Designing a minibinder against a Maricaulis salt-induced outer membrane protein

Our target is the salt-induced outer membrane protein from Maricaulis.

Here is the target sequence: MRVRLTPLLGAAVMLCPSTAHAELSREYRALLAAADVRQDDEEFLATADLIATVTPGGRSDVRAAVAELLPRRLDVLRAWDQTARDTVPLEPEIVQAARRGTPQVTIVDAPDTDDETVAAPSGAGTTEHDSGTDTVEPGEVEAPRTAHWPGRMDWLHPYHWDGRAKAGLAVDSGNTDQTNYSMALEVSRPLNGGWGFDGKTEYFYTESDGNVTRDRWLVEARGERPTVDAWSFYLGSSYEQDRMSGFDYTAVLSAGATLHALDDDRTSWVLRAGPGARHRVPTDEGGVTQWVLELGSVYDFAVTETAQFSSETTLLAGPASRAEQRFKLTTAISEDWGLELGYRVKHEFDAQPGREETDSRLDFSIVHEF

And here is the minibinder we start from: MRKDFRLFRKLYKIFKRYYKENGLDLRDLRRFMFRLMMRYFRKKYGSNSRNRSRYYRFFYRYMR

Backbone model:
Amino acid sequence: MRVRLTPLLGAAVMLCPSTAHAELSREYRALLAAADVRQDDEEFLATADLIATVTPGGRSDVRAAVAELLPRRLDVLRAWDQTARDTVPLEPEIVQAARRGTPQVTIVDAPDTDDETVAAPSGAGTTEHDSGTDTVEPGEVEAPRTAHWPGRMDWLHPYHWDGRAKAGLAVDSGNTDQTNYSMALEVSRPLNGGWGFDGKTEYFYTESDGNVTRDRWLVEARGERPTVDAWSFYLGSSYEQDRMSGFDYTAVLSAGATLHALDDDRTSWVLRAGPGARHRVPTDEGGVTQWVLELGSVYDFAVTETAQFSSETTLLAGPASRAEQRFKLTTAISEDWGLELGYRVKHEFDAQPGREETDSRLDFSIVHEF
Amino acid sequence: MRKDFRLFRKLYKIFKRYYKENGLDLRDLRRFMFRLMMRYFRKKYGSNSRNRSRYYRFFYRYMR
């Protein structure tokens, strides 16, 4: 019998302050229930700890859910009390900055809050006091329901997407010598059939003498499907609109293989190669479509736990070859915010008359991860 | 990190079975597990583009 909690019991929970309404979502409660059926105590603790890491209420929310739904597993969570007593080191840099005269930042409140909350074993005491009144049957947790939109609009639902937004300044040199405002959006999501999607858009805006002197769009999209071992198939496209380049726009479509040559905890090295087609529209002329060979290399290195270096090389080999090198240094300033310094060099091997062969950009951005 | 990937592989299998047994939509499962995994790794290892690509590849290969 799918008996919803009695209206009186549900009303009592709903009458408590909503901040004290520290409930895990239906999906997390279902995950705990599914884990309870098949996991031993050690594995269950690992699952519980995983959920506590990602939820706003942390271990407190997980304890409350286990006490309500799975009281026989509540003793498993006693290991959290031992771990808390062993004083897990916080990220010292952020905590030290907060203590040196910066207003106290609540970004790390979950670990500190847990320590203060656990100063008395309140979770265990509170849970034992309420456990006798709970009527939870294993496997009768409310059905999980992920937020979604109807029909094909669900593809666009924000819950599917992982990404970052950037805003900052860029200094161009070469064919353009300007300082620009810059904005970028990078997004990724899984697709069906083992495919993944990555998208990127960049916008640069410059105003001089009260007039918009330049805007520039870059849009990139790439699909990737792992095949065997470290190999993947890729399909990529890009679109660049930049009037100062001598072309109204350039579009590239490519497909090929990706090799993840190095993939360890600090270092990642990814190579790609494949044929492509490039369509350019010269200013005041008709478009030209050319075959190209795309070669790419992306090298990433974790400089520290919070700072990463990236080096990306792209070569389009063909009738008018182009090489591009991008360097990035990204550092986190909080869980969701970071700073990025980027340096980009683009070289045209057959630059048009009156154009510089090499263009460079130095940019500095604030980054928001979502 | 290898331990976390193993944990997610095991957890996905368990939760997938739960979804199948209860007649739930596996697209919701994949959506939830993707968000769970990305949030967990962001909190544990911080943000960087290298790790995002590793997480995506792991998810695409093992969480079908």

Every structure and binding outcome we discuss is a prediction, with no experimental measurement behind it.

We begin with four mutations in the binder: R17→K, F32→M, Y56→H and R61→Y. Next to the starting design, our reference, this variant is predicted to bind far worse. In the reference, binder R17 lies against the like-charged target R38, and binder F32 rests on target E27, Y28 and L31. In the binder's third helix, Y56 hydrogen-bonds to target D162 and S188, and R61 to the backbone of target T227 and D229. The variant cannot be placed reliably on the target, so we have no new contacts to inspect and cannot single out a culprit. We keep the starting design.

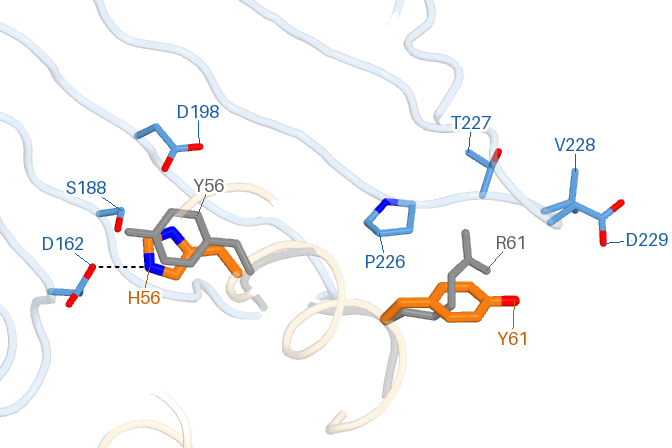
Here are R61→Y and Y56→H with target D162, S188, T227 and D229, showing old side chains in gray, new ones in orange and target residues in blue. The close-ups each come from a single predicted structure, whose polar contacts are dashed; the text counts only contacts that most of the models share.

S53→R, in the third helix, makes predicted binding stronger. The serine only grazes target H260, whereas the arginine lies against target V298 and forms a salt bridge with D300. The likely explanation is that a long, positive side chain reaches an acidic partner that serine cannot. This variant becomes the reference.

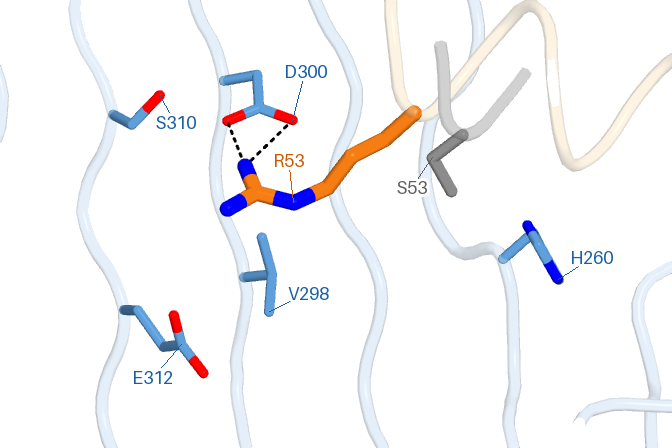
We see S53→R with target H260, V298 and D300.

With R42→L, in the second helix, the modelled complex seems more loosely bound. Binder R42 forms a salt bridge with target D162, hydrogen-bonds to the backbone of F370 and touches E335 and E369. Leucine keeps only a glancing contact with D162, and the neighbouring binder K43 loses its salt bridge to target E335. A shorter, nonpolar side chain apparently has little to offer this acidic patch, so R42 stays.

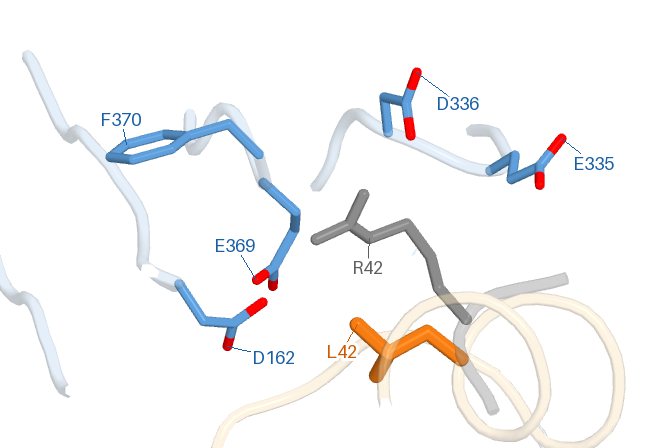
This is R42→L with target D162, E335, E369 and F370.

If F8→W, L11→H, R57→K and Y60→R were made together, binding would be expected to suffer badly. In the binder's first helix, F8 and L11 rest on target L50 and T47 respectively. In its third, R57 hydrogen-bonds to target H260 and S268, and Y60 sits against target R189, P190, G196 and P226. Making positions 11 and 60 more polar may disturb that packing, but the variant yields no trustworthy arrangement against which to check the idea. We carry none of these mutations forward.

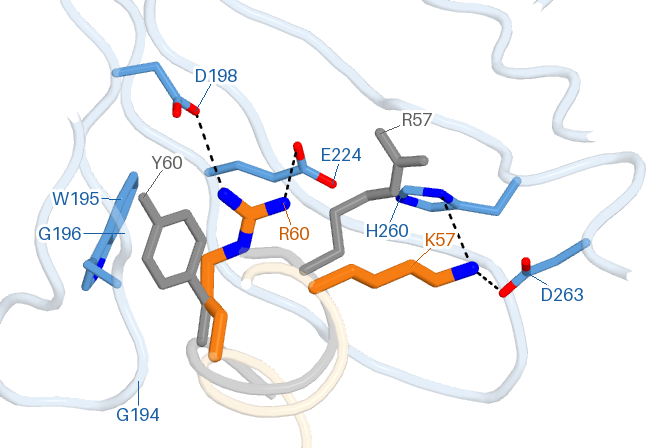
Y60→R and R57→K appear with target G196, D198, E224 and H260.

Now take L7→F, R35→M, S49→R and Y56→R. Next to the reference, this variant is predicted to bind better. Binder F7 keeps the leucine's contacts with target A46 and L50 and adds T47. Binder M35 touches target Y159, as the arginine does, and also H160. Position 49 trades a backbone hydrogen bond to target E369 for one to Q308 and gains a salt bridge with E340, although it approaches the positive R164 and K328. Position 56 exchanges hydrogen bonds to target D162 and S188 for a salt bridge with D198.

Broader packing and new charge pairs plausibly outweigh the costs, which include lost contacts with target P144, but we cannot credit any one mutation. All four join R53 in the new reference.

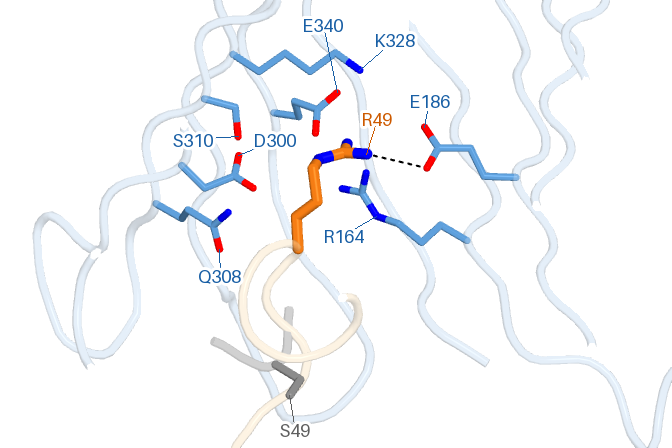
S49→R is shown with target R164, Q308, K328 and E340, with the old binder laid onto the new pose.

Combining R31→W, F32→I, M35→Q and R57→N makes predicted binding much weaker. Binder position 31 gives up a salt bridge with target D154 for contacts with E27 and H160. Binder I32 keeps target E27 and Y28 and adds L31, while binder Q35 replaces packing with hydrogen bonds to target Y28 and the Y159 backbone. Binder N57 still touches target H260, but lacks the arginine's salt bridge to E224 and hydrogen bonds to D229, S232 and H260. The whole binder shifts, and its F7 comes away from target A46, T47 and L50. These losses may explain the result, though we cannot separate the mutations' effects. The reference stands.

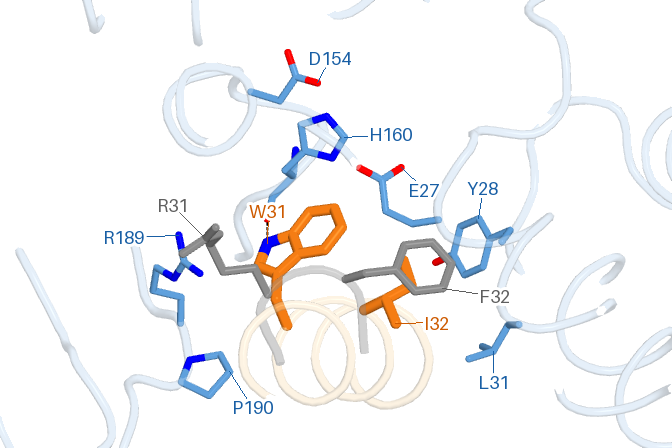
We see R31→W and F32→I with target E27, Y28, L31, D154 and H160.

With I14→A, in the first helix, the computed complex seems more loosely bound. Isoleucine spans target A34, R38 and Q39, but alanine reaches only R38, and nearby binder L11 loses touch with target T47. Hydrophobic bulk here probably helps seat the binder's helix against the target's, and we keep I14.

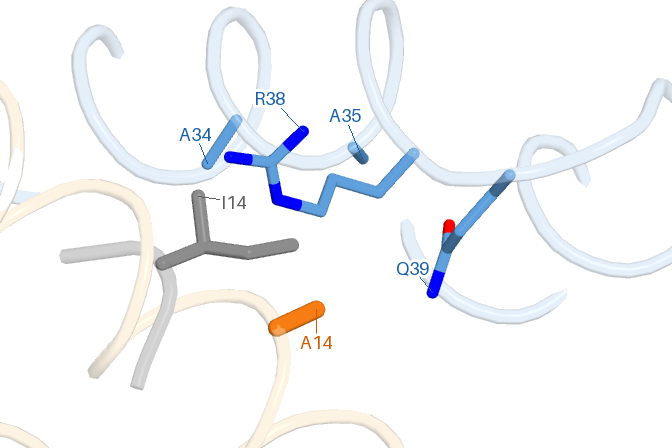
Here is I14→A with target A34, R38 and Q39.

If Y60→L were made in the third helix, the prediction is that binding would be compromised. Leucine preserves the packing against target P190, G196 and P226, and even adds W195, but the tyrosine's hydrogen bond to the R189 backbone disappears. Further away, binder R49 and R50 lose their backbone hydrogen bonds to target Q308, and the salt bridge to target E340 breaks. Nonpolar contact alone seems insufficient at this position, so Y60 remains.

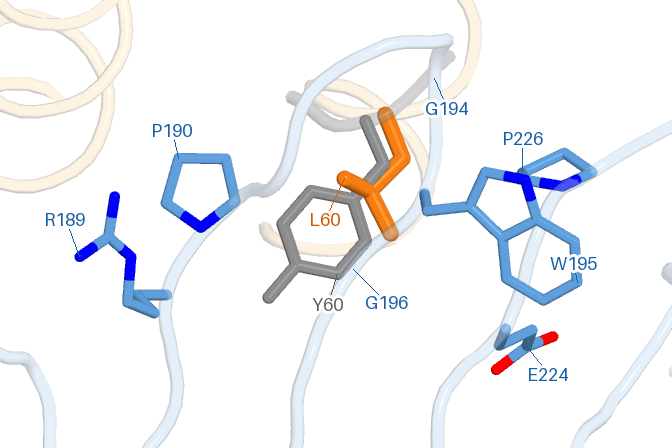
Y60→L appears with target R189, P190, W195, G196 and P226.

Next to the reference, the R50→S variant is predicted to bind about equally well. Near the start of the third helix, the arginine stretches along target D265 to S268, touches D300 and hydrogen-bonds to the backbone of D264 and D265. Serine covers much less, but still bonds to the target backbone, at D264 and T267. That may be enough, even though binder R54 also loses its salt bridge to target D263. With no clear gain, we retain R50.

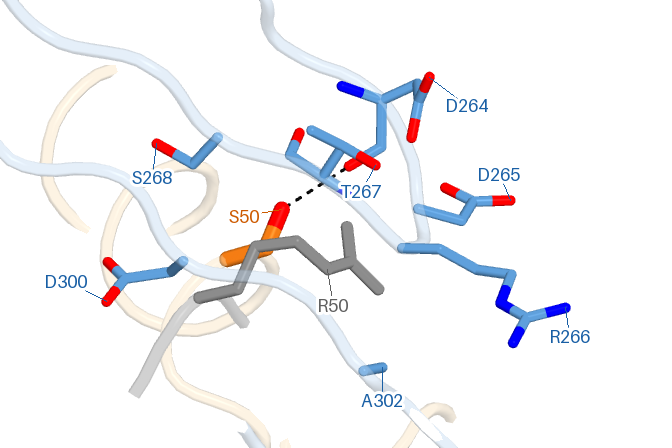
This is R50→S with target D264, D265, T267 and D300.

N22→E, in the first helix, makes essentially no difference to predicted binding. Neither side chain has a lasting contact with the target, which probably explains why the added charge is tolerated. Elsewhere, binder R31 loses its salt bridge to target D154 without evident cost. The reference keeps N22.

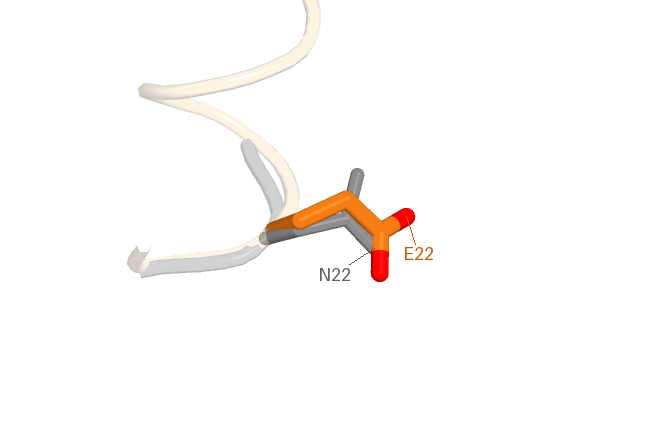
We see N22→E, with no target residue close enough to be drawn.

With R39→K, in the second helix, the modelled complex seems about as tightly bound. Both side chains lean on target V54, but lysine loses the arginine's packing and hydrogen bond with target Y159. Those interactions appear dispensable when a long, positive side chain remains. We stay with R39.

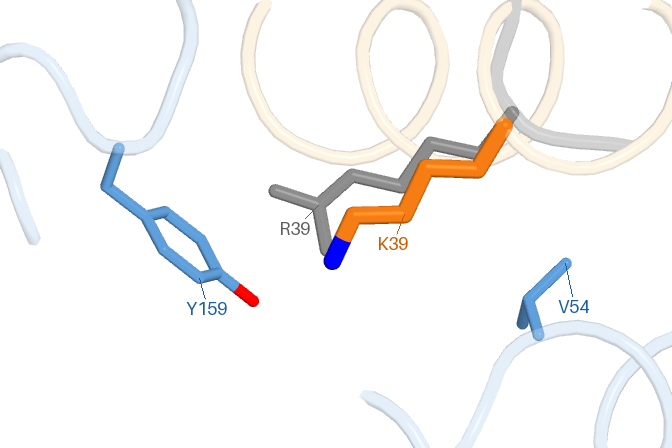
Here is R39→K with target V54 and Y159.

If R31→P were made, binding would be expected to remain largely untouched. The arginine pairs with target D154 but also sits near the positive R189, while proline simply rests against target H160. Losing an attraction and a repulsion together might balance out. Proline usually strains a helix, however, and the contacts do not explain why the binder's second helix tolerates it. We leave R31 in place.

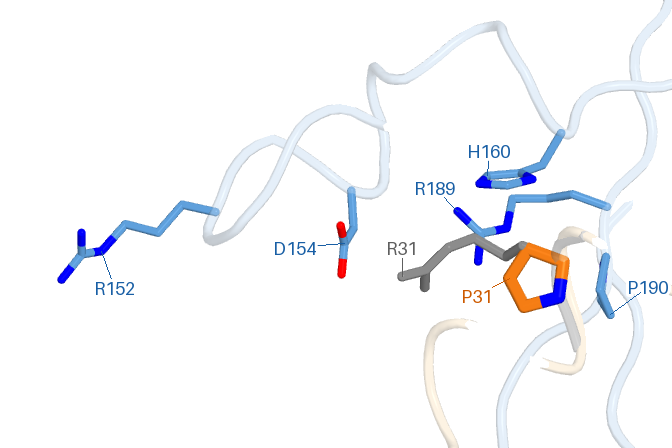
R31→P is shown with target D154, H160 and R189.

Next to the reference, the D25→H variant binds about equally well in the prediction. In the loop between the binder's first two helices, the aspartate only brushes target R152, and histidine finds no consistent partner. There seems to be little to lose here, and the mutation is not adopted.

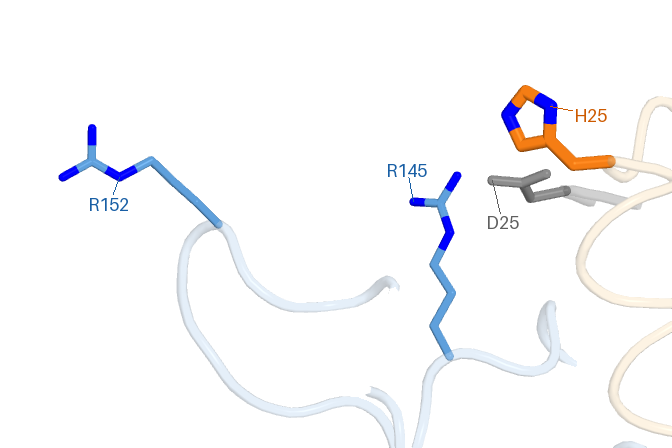
This is D25→H with target R145 and R152.

R30→Y, in the second helix, leaves predicted binding much the same. The arginine skims target P190, L191 and N192, whereas tyrosine settles against P190. Elsewhere, binder R49 loses its salt bridge with target E340, so the changes may offset each other, or both may be minor. The reference is unchanged.

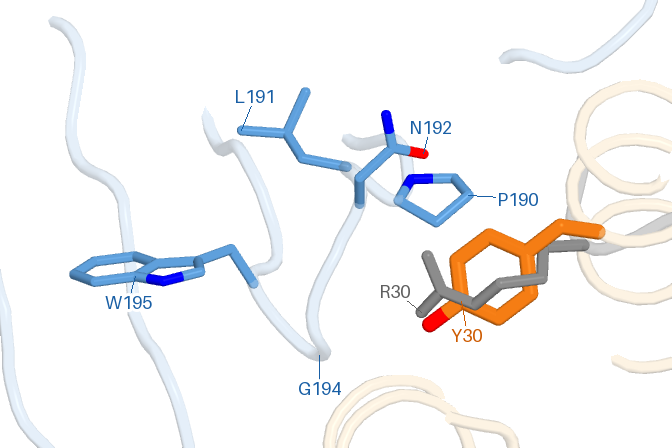
R30→Y appears with target P190, L191 and N192.

The best design overall therefore carries L7→F, R35→M, S49→R, S53→R and Y56→R, and it is predicted to bind far better than the starting design.

Here is its sequence: MRKDFRFFRKLYKIFKRYYKENGLDLRDLRRFMFMLMMRYFRKKYGSNRRNRRRYRRFFYRYMR

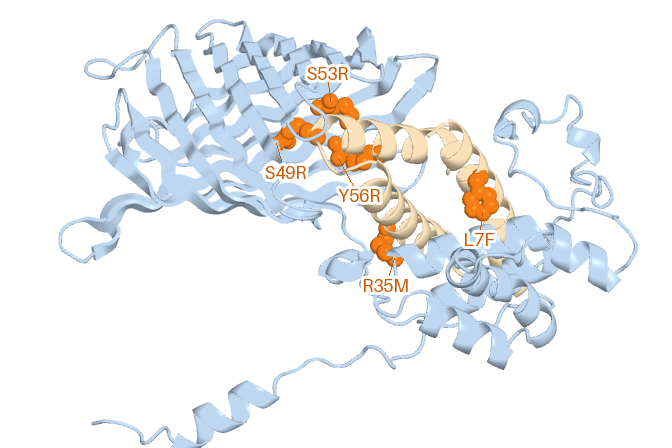
The whole final complex shows the target in pale blue, the binder in pale orange and the side chains that differ from the start as orange spheres.

So what does this target want from a binder? Against its helical surface from Y28 to V54, the predictions favor substantial hydrophobic side chains, supplied by binder F7, F8, L11, I14, F15, F32, L36 and Y40. The direct evidence is at position 14, where alanine seems too small.

Along the target's strands, the predictions favor long, positive side chains that reach acidic partners, most clearly binder R42 at target D162 and binder R53 at target D300. Binder R49, R56 and R57 fit that pattern, pairing with target E340, D198 and E224 respectively, although we only see them mutated in groups. At binder position 60, tyrosine is preferred to leucine, probably because it can both pack and hydrogen-bond.

Binder positions 22, 25, 30, 31, 39 and 50 each tolerate their single mutation without predicted benefit, so even a residue rich in contacts can be replaceable. The predictions advise against shrinking I14, putting leucine in place of R42 or Y60, and assuming that several interface residues can safely change at once.